# A minibinder against adenylate kinase

The binder covered a partly hydrophobic helical patch, a glycine-rich loop and several arginines on adenylate kinase from unclassified Elusimicrobiota. All structures and outcomes here were computed, and none was checked by experiment.

Target sequence: MNLIFLGYPGSGKGTQAKLLAERKNFAHISTGDLFREEIAKGSELGKTVKGIISSGKLVSDQIVLKVIESKIGSLKNDAIFDGFPRTVEQAEGLEILLEKYSRKVDAVLFFEVDEKEVIKRLSARRSCSCGKVYNTITNPPLKEGICDSCGAELFTREDDKPEVISKRIDVYKDLTSPLISYYRTQGLFHIINASRPGEEVYSEIEKTISQAKI

Starting binder, 93 residues: MINLNGKKIKITEKSVEKLLKAFKDEKDVKKKVKKPGVAEILDFGLDIIFILVNDAIFIITEDDYGDYTVSRIYGEKIEEKTFSLSELIKILQ

Predicted starting complex, target first:
């Protein structure tokens, strides 16, 4: 079974991907991590990517698909695709790649969160000049307003202001809309109400996956 | 030129110098940024940006919290740091 996870950062998408990977033995396929791995190990593909970057060229969708192929070509597990596809062209390319390995996209899960809840989650972040980041709701410091690492006072970043977060959500929705339409017309698109506690969200994912196994 | 959450940013030698300094690697900071094409970028919408600097590759990805993970890869060594959007814009512009 192969799932695509979509959602704005702060939607809990990554947390749910981790839970599903741990509890149901899904492979979490992150394109960023795959590129880091290929480049760091100095593979032929990693060398190709370095060459493209040094020439001032873009990394094409075909190169991204080759990086994904390096992982899925020997993978036995069910998979969660996170961060790819982002465009309809990429989705079409992924479909062809998966078919090569007798796989298909079985469901696309869109993690929908009330905008007010996303703002609440992200605006609860607190930062230290030393680089440590806390969240007053999900990962608080031991002592309120104080960095555990260096003892300095914590502050709220400009990026964590509600109006900044709201604008970033709007950009994400505009960029993702064509991809959503692509999968909706195939009957693969499912909305997950991610404004709830994580275990309730996980239960909805399990129910959705059970229905897609047909 | 890269697109970082809707903002277009031109990567220059100064961008590269500030990026090297952000990683606290004193050896890389002391190396002059010397070559034309010191930064090579790819933007896939909001996902992955690559910058090549002095044989190191920086990979920039958005995390699950709307911040950016910047990975510096040199040989087999990977160093990572997290920046907000505005912090990263200040470094890169």
């Amino acid at each position: 079974m192969n799932l695509i996870f979509l959602g704005y950062p702060g939607s809990g998408k990554g947390t749910q991907a981790k839970l599903l990977a741990e509890r149901k033995n899904f492979a979490h396929i992150s394109t960023g991590d795959l590129f880091r791995e290929e480049i760091a190990k100095g593979s032929e593909l990693g060398k190709t990517v370095k060459g493209i970057i040094s020439s001032g060229k873009l990394v094409s969708d075909q190169i991204v698909l080759k990086v994904i192929e390096s992982k899925i070509g020997s993978l036995k597990n069910d998979a969660i695709f996170d961060g790819f596809p982002r465009t309809v062209e990429q989705a079409e390319g992924l479909e062809i790649l998966l078919e090569k390995y007798s796989r298909k996209v079985d469901a696309v899960l869109f993690f929908e969160v009330d905008e007010k809840e996303v703002i609440k989650r992200l605006s609860a972040r607190r930062s230290c000049s030393c680089g440590k980041v806390y969240n007053t709701i999900t990962n608080p410091p031991l002592k309120e307003g104080i960095c555990d690492s260096c003892g300095a006072e914590l502050f709220t970043r400009e990026d964590d202001k509600p109006e900044v977060i709201s604008k970033r959500i709007d950009v994400y929705k505009d960029l993702t809309s064509p991809l959503i339409s692509y999968y909706r017309t195939q009957g693969l698109f499912h909305i997950i109400n991610a404004s709830r506690p994580g275990e309730e969200v996980y239960s909805e994912i399990e129910k959705t996956i059970s229905q897609a196994k047909i | 030129m890269i697109n970082l959450n809707g903002k277009k940013i031109k990567i220059t030698e100064k961008s590269v110098e500030k990026l090297l300094k952000a990683f606290k690697d004193e050896k890389d900071v002391k190396k002059k940024v010397k070559k034309p094409g010191v930064a090579e970028i790819l933007d896939f919408g909001l996902d992955i940006i690559f910058i090549l600097v002095n044989d190191a590759i920086f990979i920039i990805t958005e995390d699950d919290y709307g911040d950016y993970t910047v990975s510096r890869i040199y040989g087999e060594k990977i160093e990572e740091k997290t920046f907000s959007l505005s912090e990263l814009i200040k470094i890169l512009q």

Each mutant was made from the best binder so far, called the reference, and compared with it. Mutations are always in the binder.

## The sheet and its loops

Mutant 1 combined I41M and I73M. I41 had no stable contact, while I73 lay against target R36, I39 and A40. Predicted binding was unchanged. M41 reached target V64 and M73 kept the same partners, suggesting that either hydrophobic side chain could serve at 73.

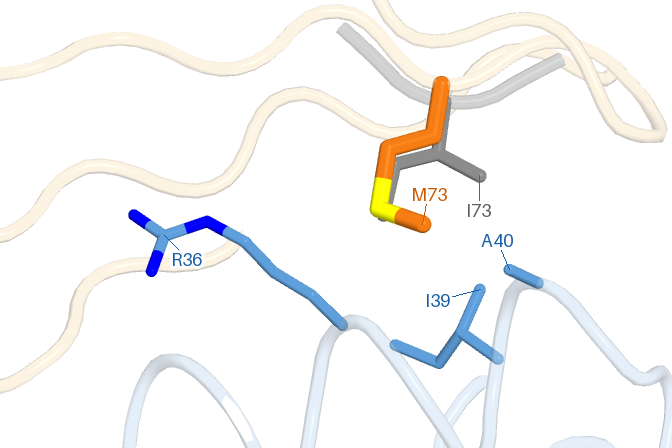
I73M beside target R36, I39 and A40, with the old side chain gray, the new one orange and target residues blue. Throughout, dashed lines are the polar contacts of just the one model drawn; the text follows the consensus of the predictions, so the two can differ.

Mutant 2 carried Y65W and Y68S. The Y65 backbone had hydrogen-bonded to target R125, and Y68 to target R168. The pair made little difference to predicted binding. W65 kept the backbone bond and added packing on target G10 and L122, while S68 made no lasting contact and binder D64 lost its salt bridge to target K13. These changes were either minor or offset each other.

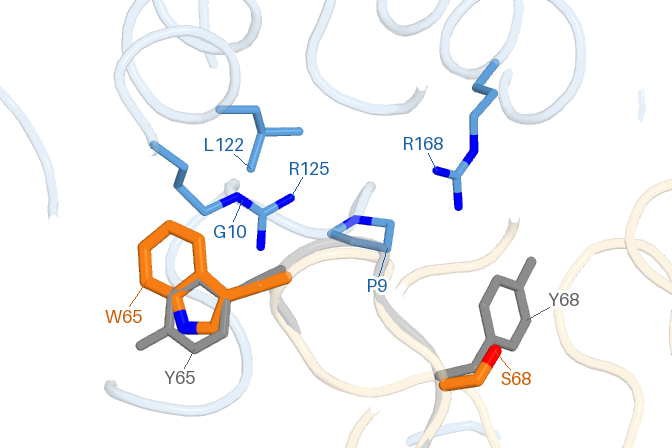
Y65W and Y68S with target G10, L122, R125 and R168.

Mutant 3 introduced N5F, G37A, L42N and T69K. N5 had grazed target R168 and T69 target R36, G37 had no regular partner, and L42 had rested on target L58. The set was predicted to improve binding and became the reference. F5 packed on target R168 and V171, A37 met target I53 and S54, and N42 skimmed target R86, T87 and Q90. K69 formed a salt bridge with target D33, despite lying near the positive R36. Added packing and the charge pair were plausible causes, but no single mutation could be credited.

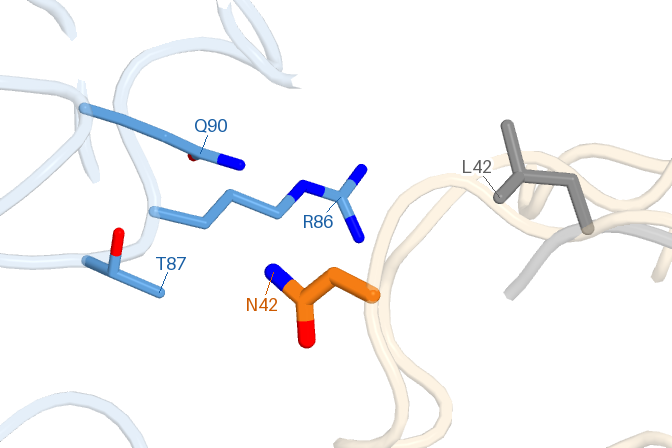
L42N near target R86, T87 and Q90, with the old binder superimposed on the new pose.

Mutant 4 paired K69Y with L85N. K69 had held the bridge to target D33, and L85 had leaned on target R168. Predicted binding was reduced. Y69 packed on target R36 and made a backbone hydrogen bond to it, while the N85 backbone bonded to target D159. These contacts may not have repaid the loss of the D33 bridge and of another between binder E80 and target R36.

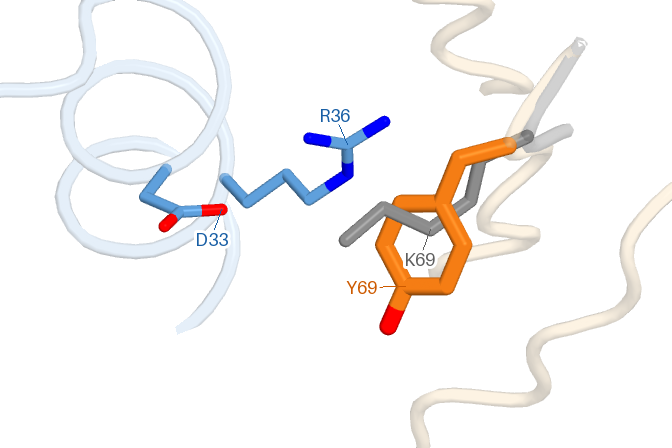
K69Y beside target D33 and R36.

## The helical patch and the glycine-rich loop

Mutant 5 comprised A39Y, D64Y, G66V and G75M. A39 had touched target I53, the backbones of D64 and G66 had bonded to target G10 and R168 respectively, and G75 had brushed target A40. A large predicted loss followed. Y39 spread over target I53, K57 and L58, V66 packed on target L122 and R168, and M75 found no partner. Y64 only grazed the glycine-rich loop. Both backbone bonds disappeared, perhaps because the binder's turn could not seat bulkier residues.

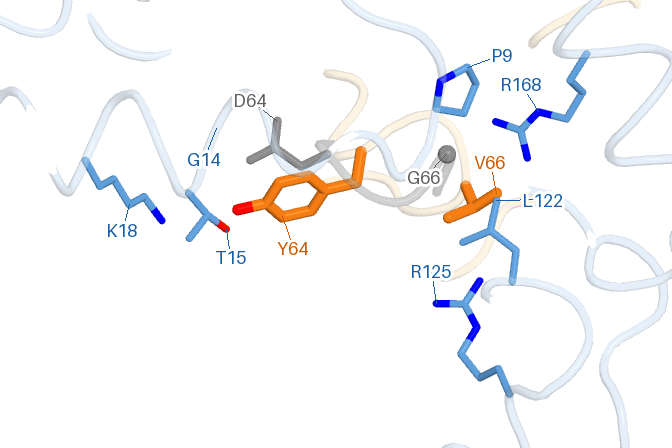
D64Y and G66V among target P9, G14, T15, L122 and R168.

Mutant 6 joined F50W and E87L. F50 had sat against target F35, I53 and V59, with E87 just reaching target R157 and D159. It was predicted to bind much more weakly. W50 added target I39 and V49 to its contacts, and L87 had none. Binder A37 and I41 lost packing on the same patch, so the larger ring may have wedged its neighbors away.

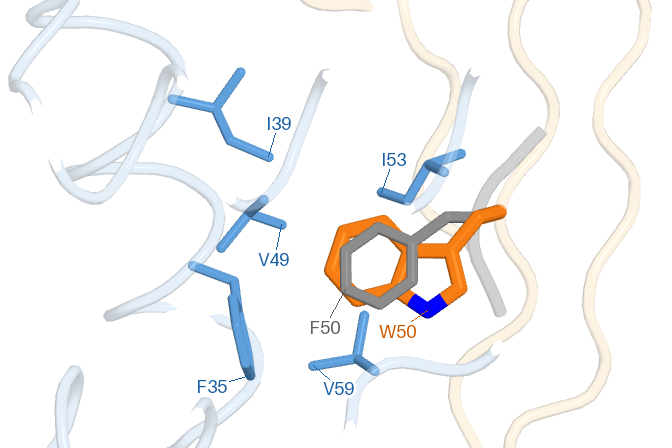
F50W against target F35, I39, V49, I53 and V59.

Mutant 7 carried A39K, L52F, I57R and E80K. A39 had contacted target I53, L52 target I53 and S54, and I57 target I39, while E80 had paired with target R36. Predicted binding was greatly reduced. The complex could not be placed with confidence, leaving the new contacts unknown. Positive charges facing hydrophobic residues and an arginine were possible causes.

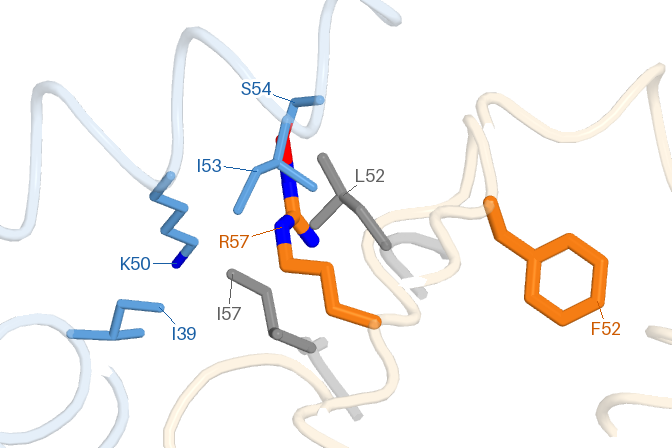
I57R and L52F with target I39, K50, I53 and S54.

Mutant 8 turned two acids into amides, E40Q and D63N. E40 had only brushed target V59, and D63 target P9. This mutant was predicted to bind better and became the reference. Neither amide made a stable contact, though the backbone of binder K69 gained a hydrogen bond to target R36. Shedding unpaired charges near the interface may have helped, but the contacts offered no clear explanation.

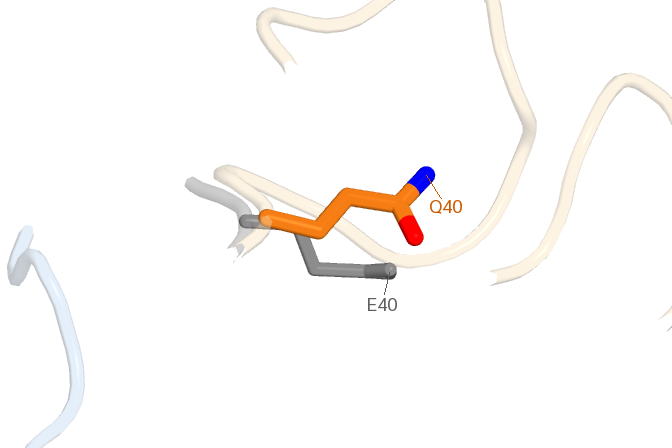
E40Q, with no target residue close enough to draw.

Mutant 9 combined I2L, A37K, L52D and K69T. I2 had no lasting contact, A37 had touched target I53, L52 had covered target K50, I53 and S54, and K69 had bridged to target D33. Together they were predicted to impair binding severely. L2 remained uninvolved, K37 packed on target S54, and D52 hydrogen-bonded to S54 but left K50. T69 merely grazed target R36. Charges beside the hydrophobic patch and the missing bridge could each have contributed.

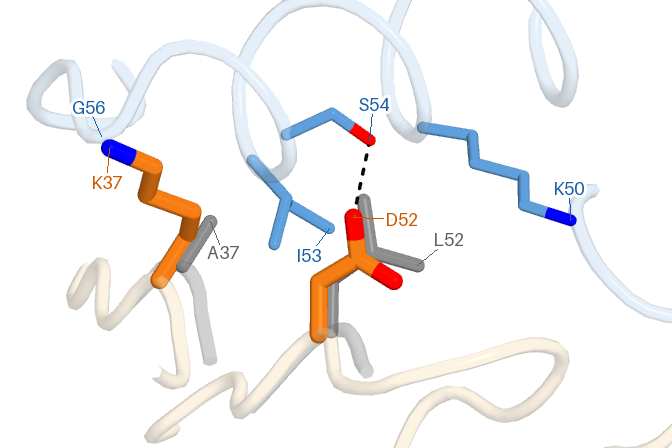
L52D and A37K near target K50, I53, S54 and G56.

Mutant 10 contained F5L, I48L, L52F and D64N. F5 had packed on target R168 and V171, I48 on target T31, G32 and F35, and L52 on target K50, I53 and S54. D64 had engaged target G10 and K13. It was predicted to bind worse. L48 kept its partners, but L5 lost V171 and F52 lost I53. N64 retained the G10 bond and traded the K13 salt bridge for a hydrogen bond. Thinner packing seemed the likelier cause, since mutant 2 had lost that bridge without a predicted penalty.

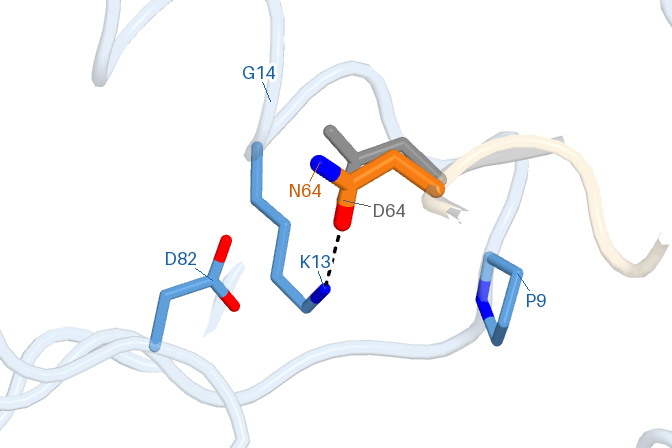
D64N beside target P9, K13, G14 and D82.

## The central strands

Mutant 11 paired I57V with E76K. I57 had rested on target I39, and E76 had skimmed target A40. Predicted binding stayed about level. V57 kept I39 and also met target K50, while K76 remained marginal. A smaller hydrophobic side chain apparently sufficed at 57.

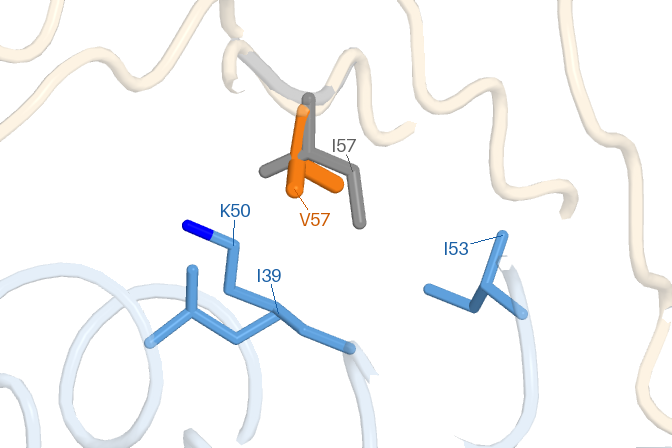
I57V with target I39, K50 and I53.

Mutant 12 introduced I59D and T61Q. I59 had packed on target F35 and R36 and T61 on R36, and both had hydrogen-bonded to that arginine, I59 through its backbone. The result was a steep predicted loss. D59 formed a salt bridge with R36 but abandoned F35, and Q61 shifted to target G32. The charge pair probably could not replace the packing and hydrogen bonds around R36.

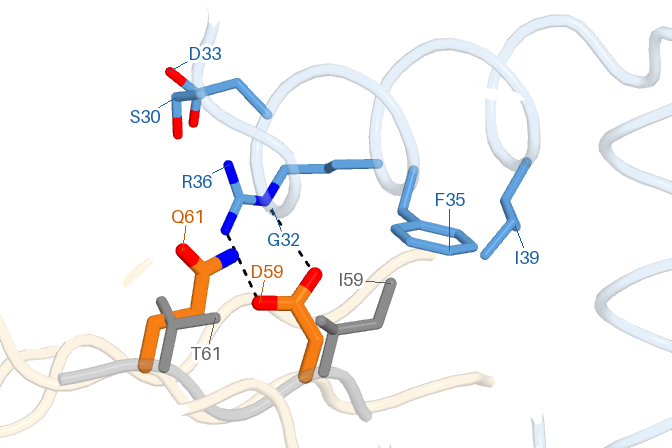
T61Q and I59D near target G32, D33, F35 and R36.

Mutant 13 comprised F50I, L52D, Y65D and S86D. F50 had contacted target F35, I53 and V59, and L52 target K50, I53 and S54. The Y65 backbone had bonded to target R125, and S86 to target D159. It was predicted to bind far worse. I50 lost V59, D52 held only a hydrogen bond to S54, and D65 kept its backbone bond. D86 moved to target E158, and binder S84 also lost D159. Reduced hydrophobic cover and an acid placed among acids were both plausible causes.

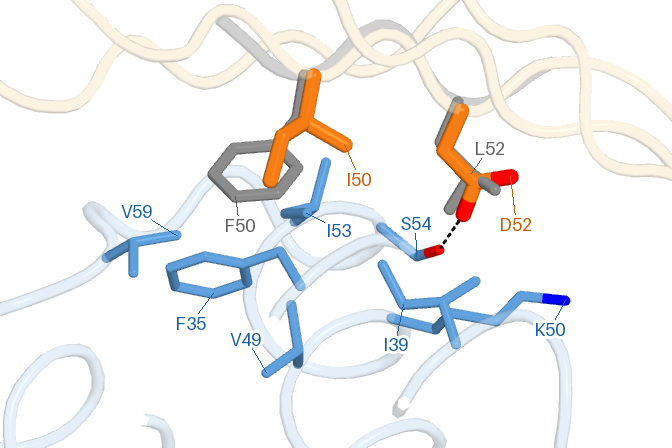
F50I and L52D against target F35, K50, I53, S54 and V59.

## The turn and the periphery

Mutant 14 combined Y65D, at the backbone bond to target R125, with E76K, at the fringe of target A40. Predicted binding was essentially unchanged. Both contacts persisted, suggesting that position 65 worked through its backbone and that Y65D had not driven the predicted loss in mutant 13.

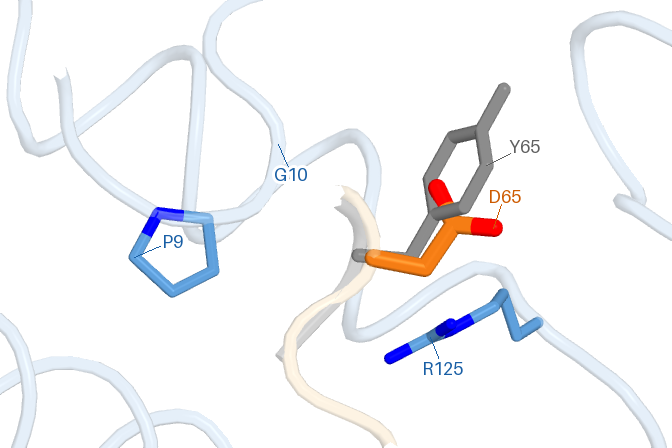
Y65D with target P9, G10 and R125.

Mutant 15 carried K24G and A56S, at positions with no stable target contact. There was no clear predicted gain or loss. Neither new residue engaged the target, which likely explained the tolerance.

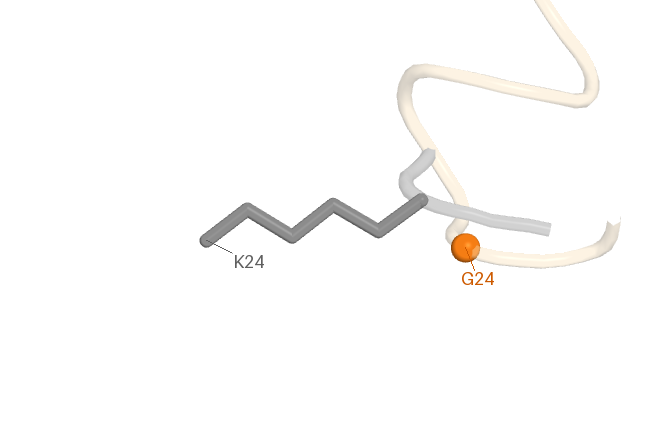
K24G, with no target residue near enough to show.

Mutant 16 joined K24G, away from the target, with Y65D, whose backbone had bonded to target R125. Predicted binding again held steady. G24 stayed out of contact and D65 preserved the bond, as tyrosine and tryptophan had.

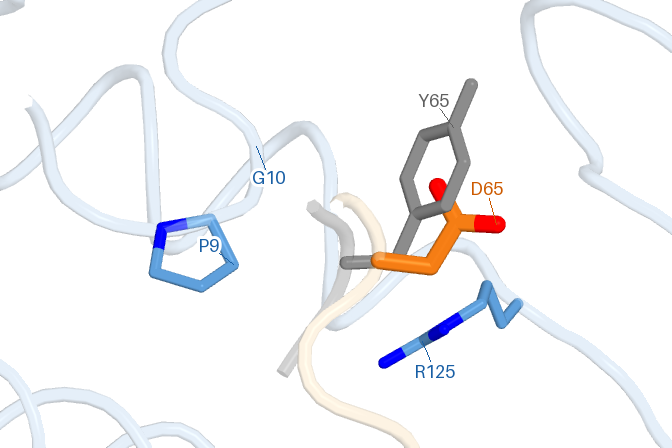
Y65D beside target P9, G10 and R125.

## What the target wants

The best design was mutant 8, carrying N5F, G37A, E40Q, L42N, D63N and T69K. It had a confidently modelled interface and was predicted to bind more tightly than the starting binder.

Final binder: MINLFGKKIKITEKSVEKLLKAFKDEKDVKKKVKKPAVAQINDFGLDIIFILVNDAIFIITENDYGDYKVSRIYGEKIEEKTFSLSELIKILQ

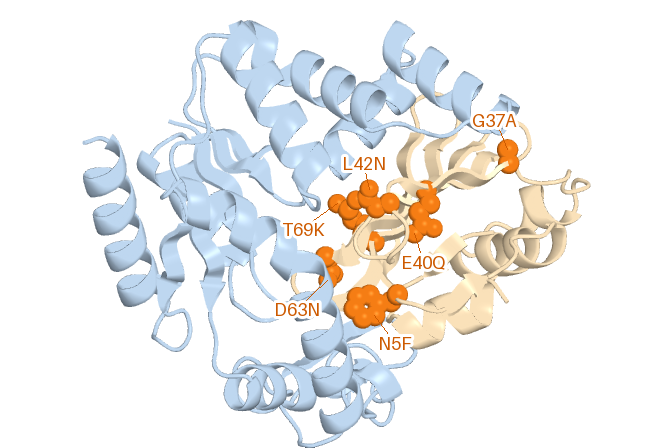
The final complex, with the target pale blue, the binder pale orange and side chains that differ from the start as orange spheres.

The predictions favored a snug hydrophobic face over target F35, I39, I53 and V59: binder I48, F50, L52 and I59, isoleucine or valine at 57, and small residues at 37 and 39. Around target R36 they favored keeping binder T61, S71, E80 and a hydrophobic residue at 73, with K69 reaching target D33. Elsewhere the preferred design placed F5 on target R168 and V171, kept D64 and G66 in the turn, offered S84 and S86 to target D159, and had neutral amides at 40 and 63. Positions 24, 56, 65 and 76 tolerated the changes tried.

Predicted losses accompanied charges on the hydrophobic face, a larger or smaller residue at 50, bulk at 64 and 66, and removal of K69. Because mutations came in groups, these individual preferences remained inferences.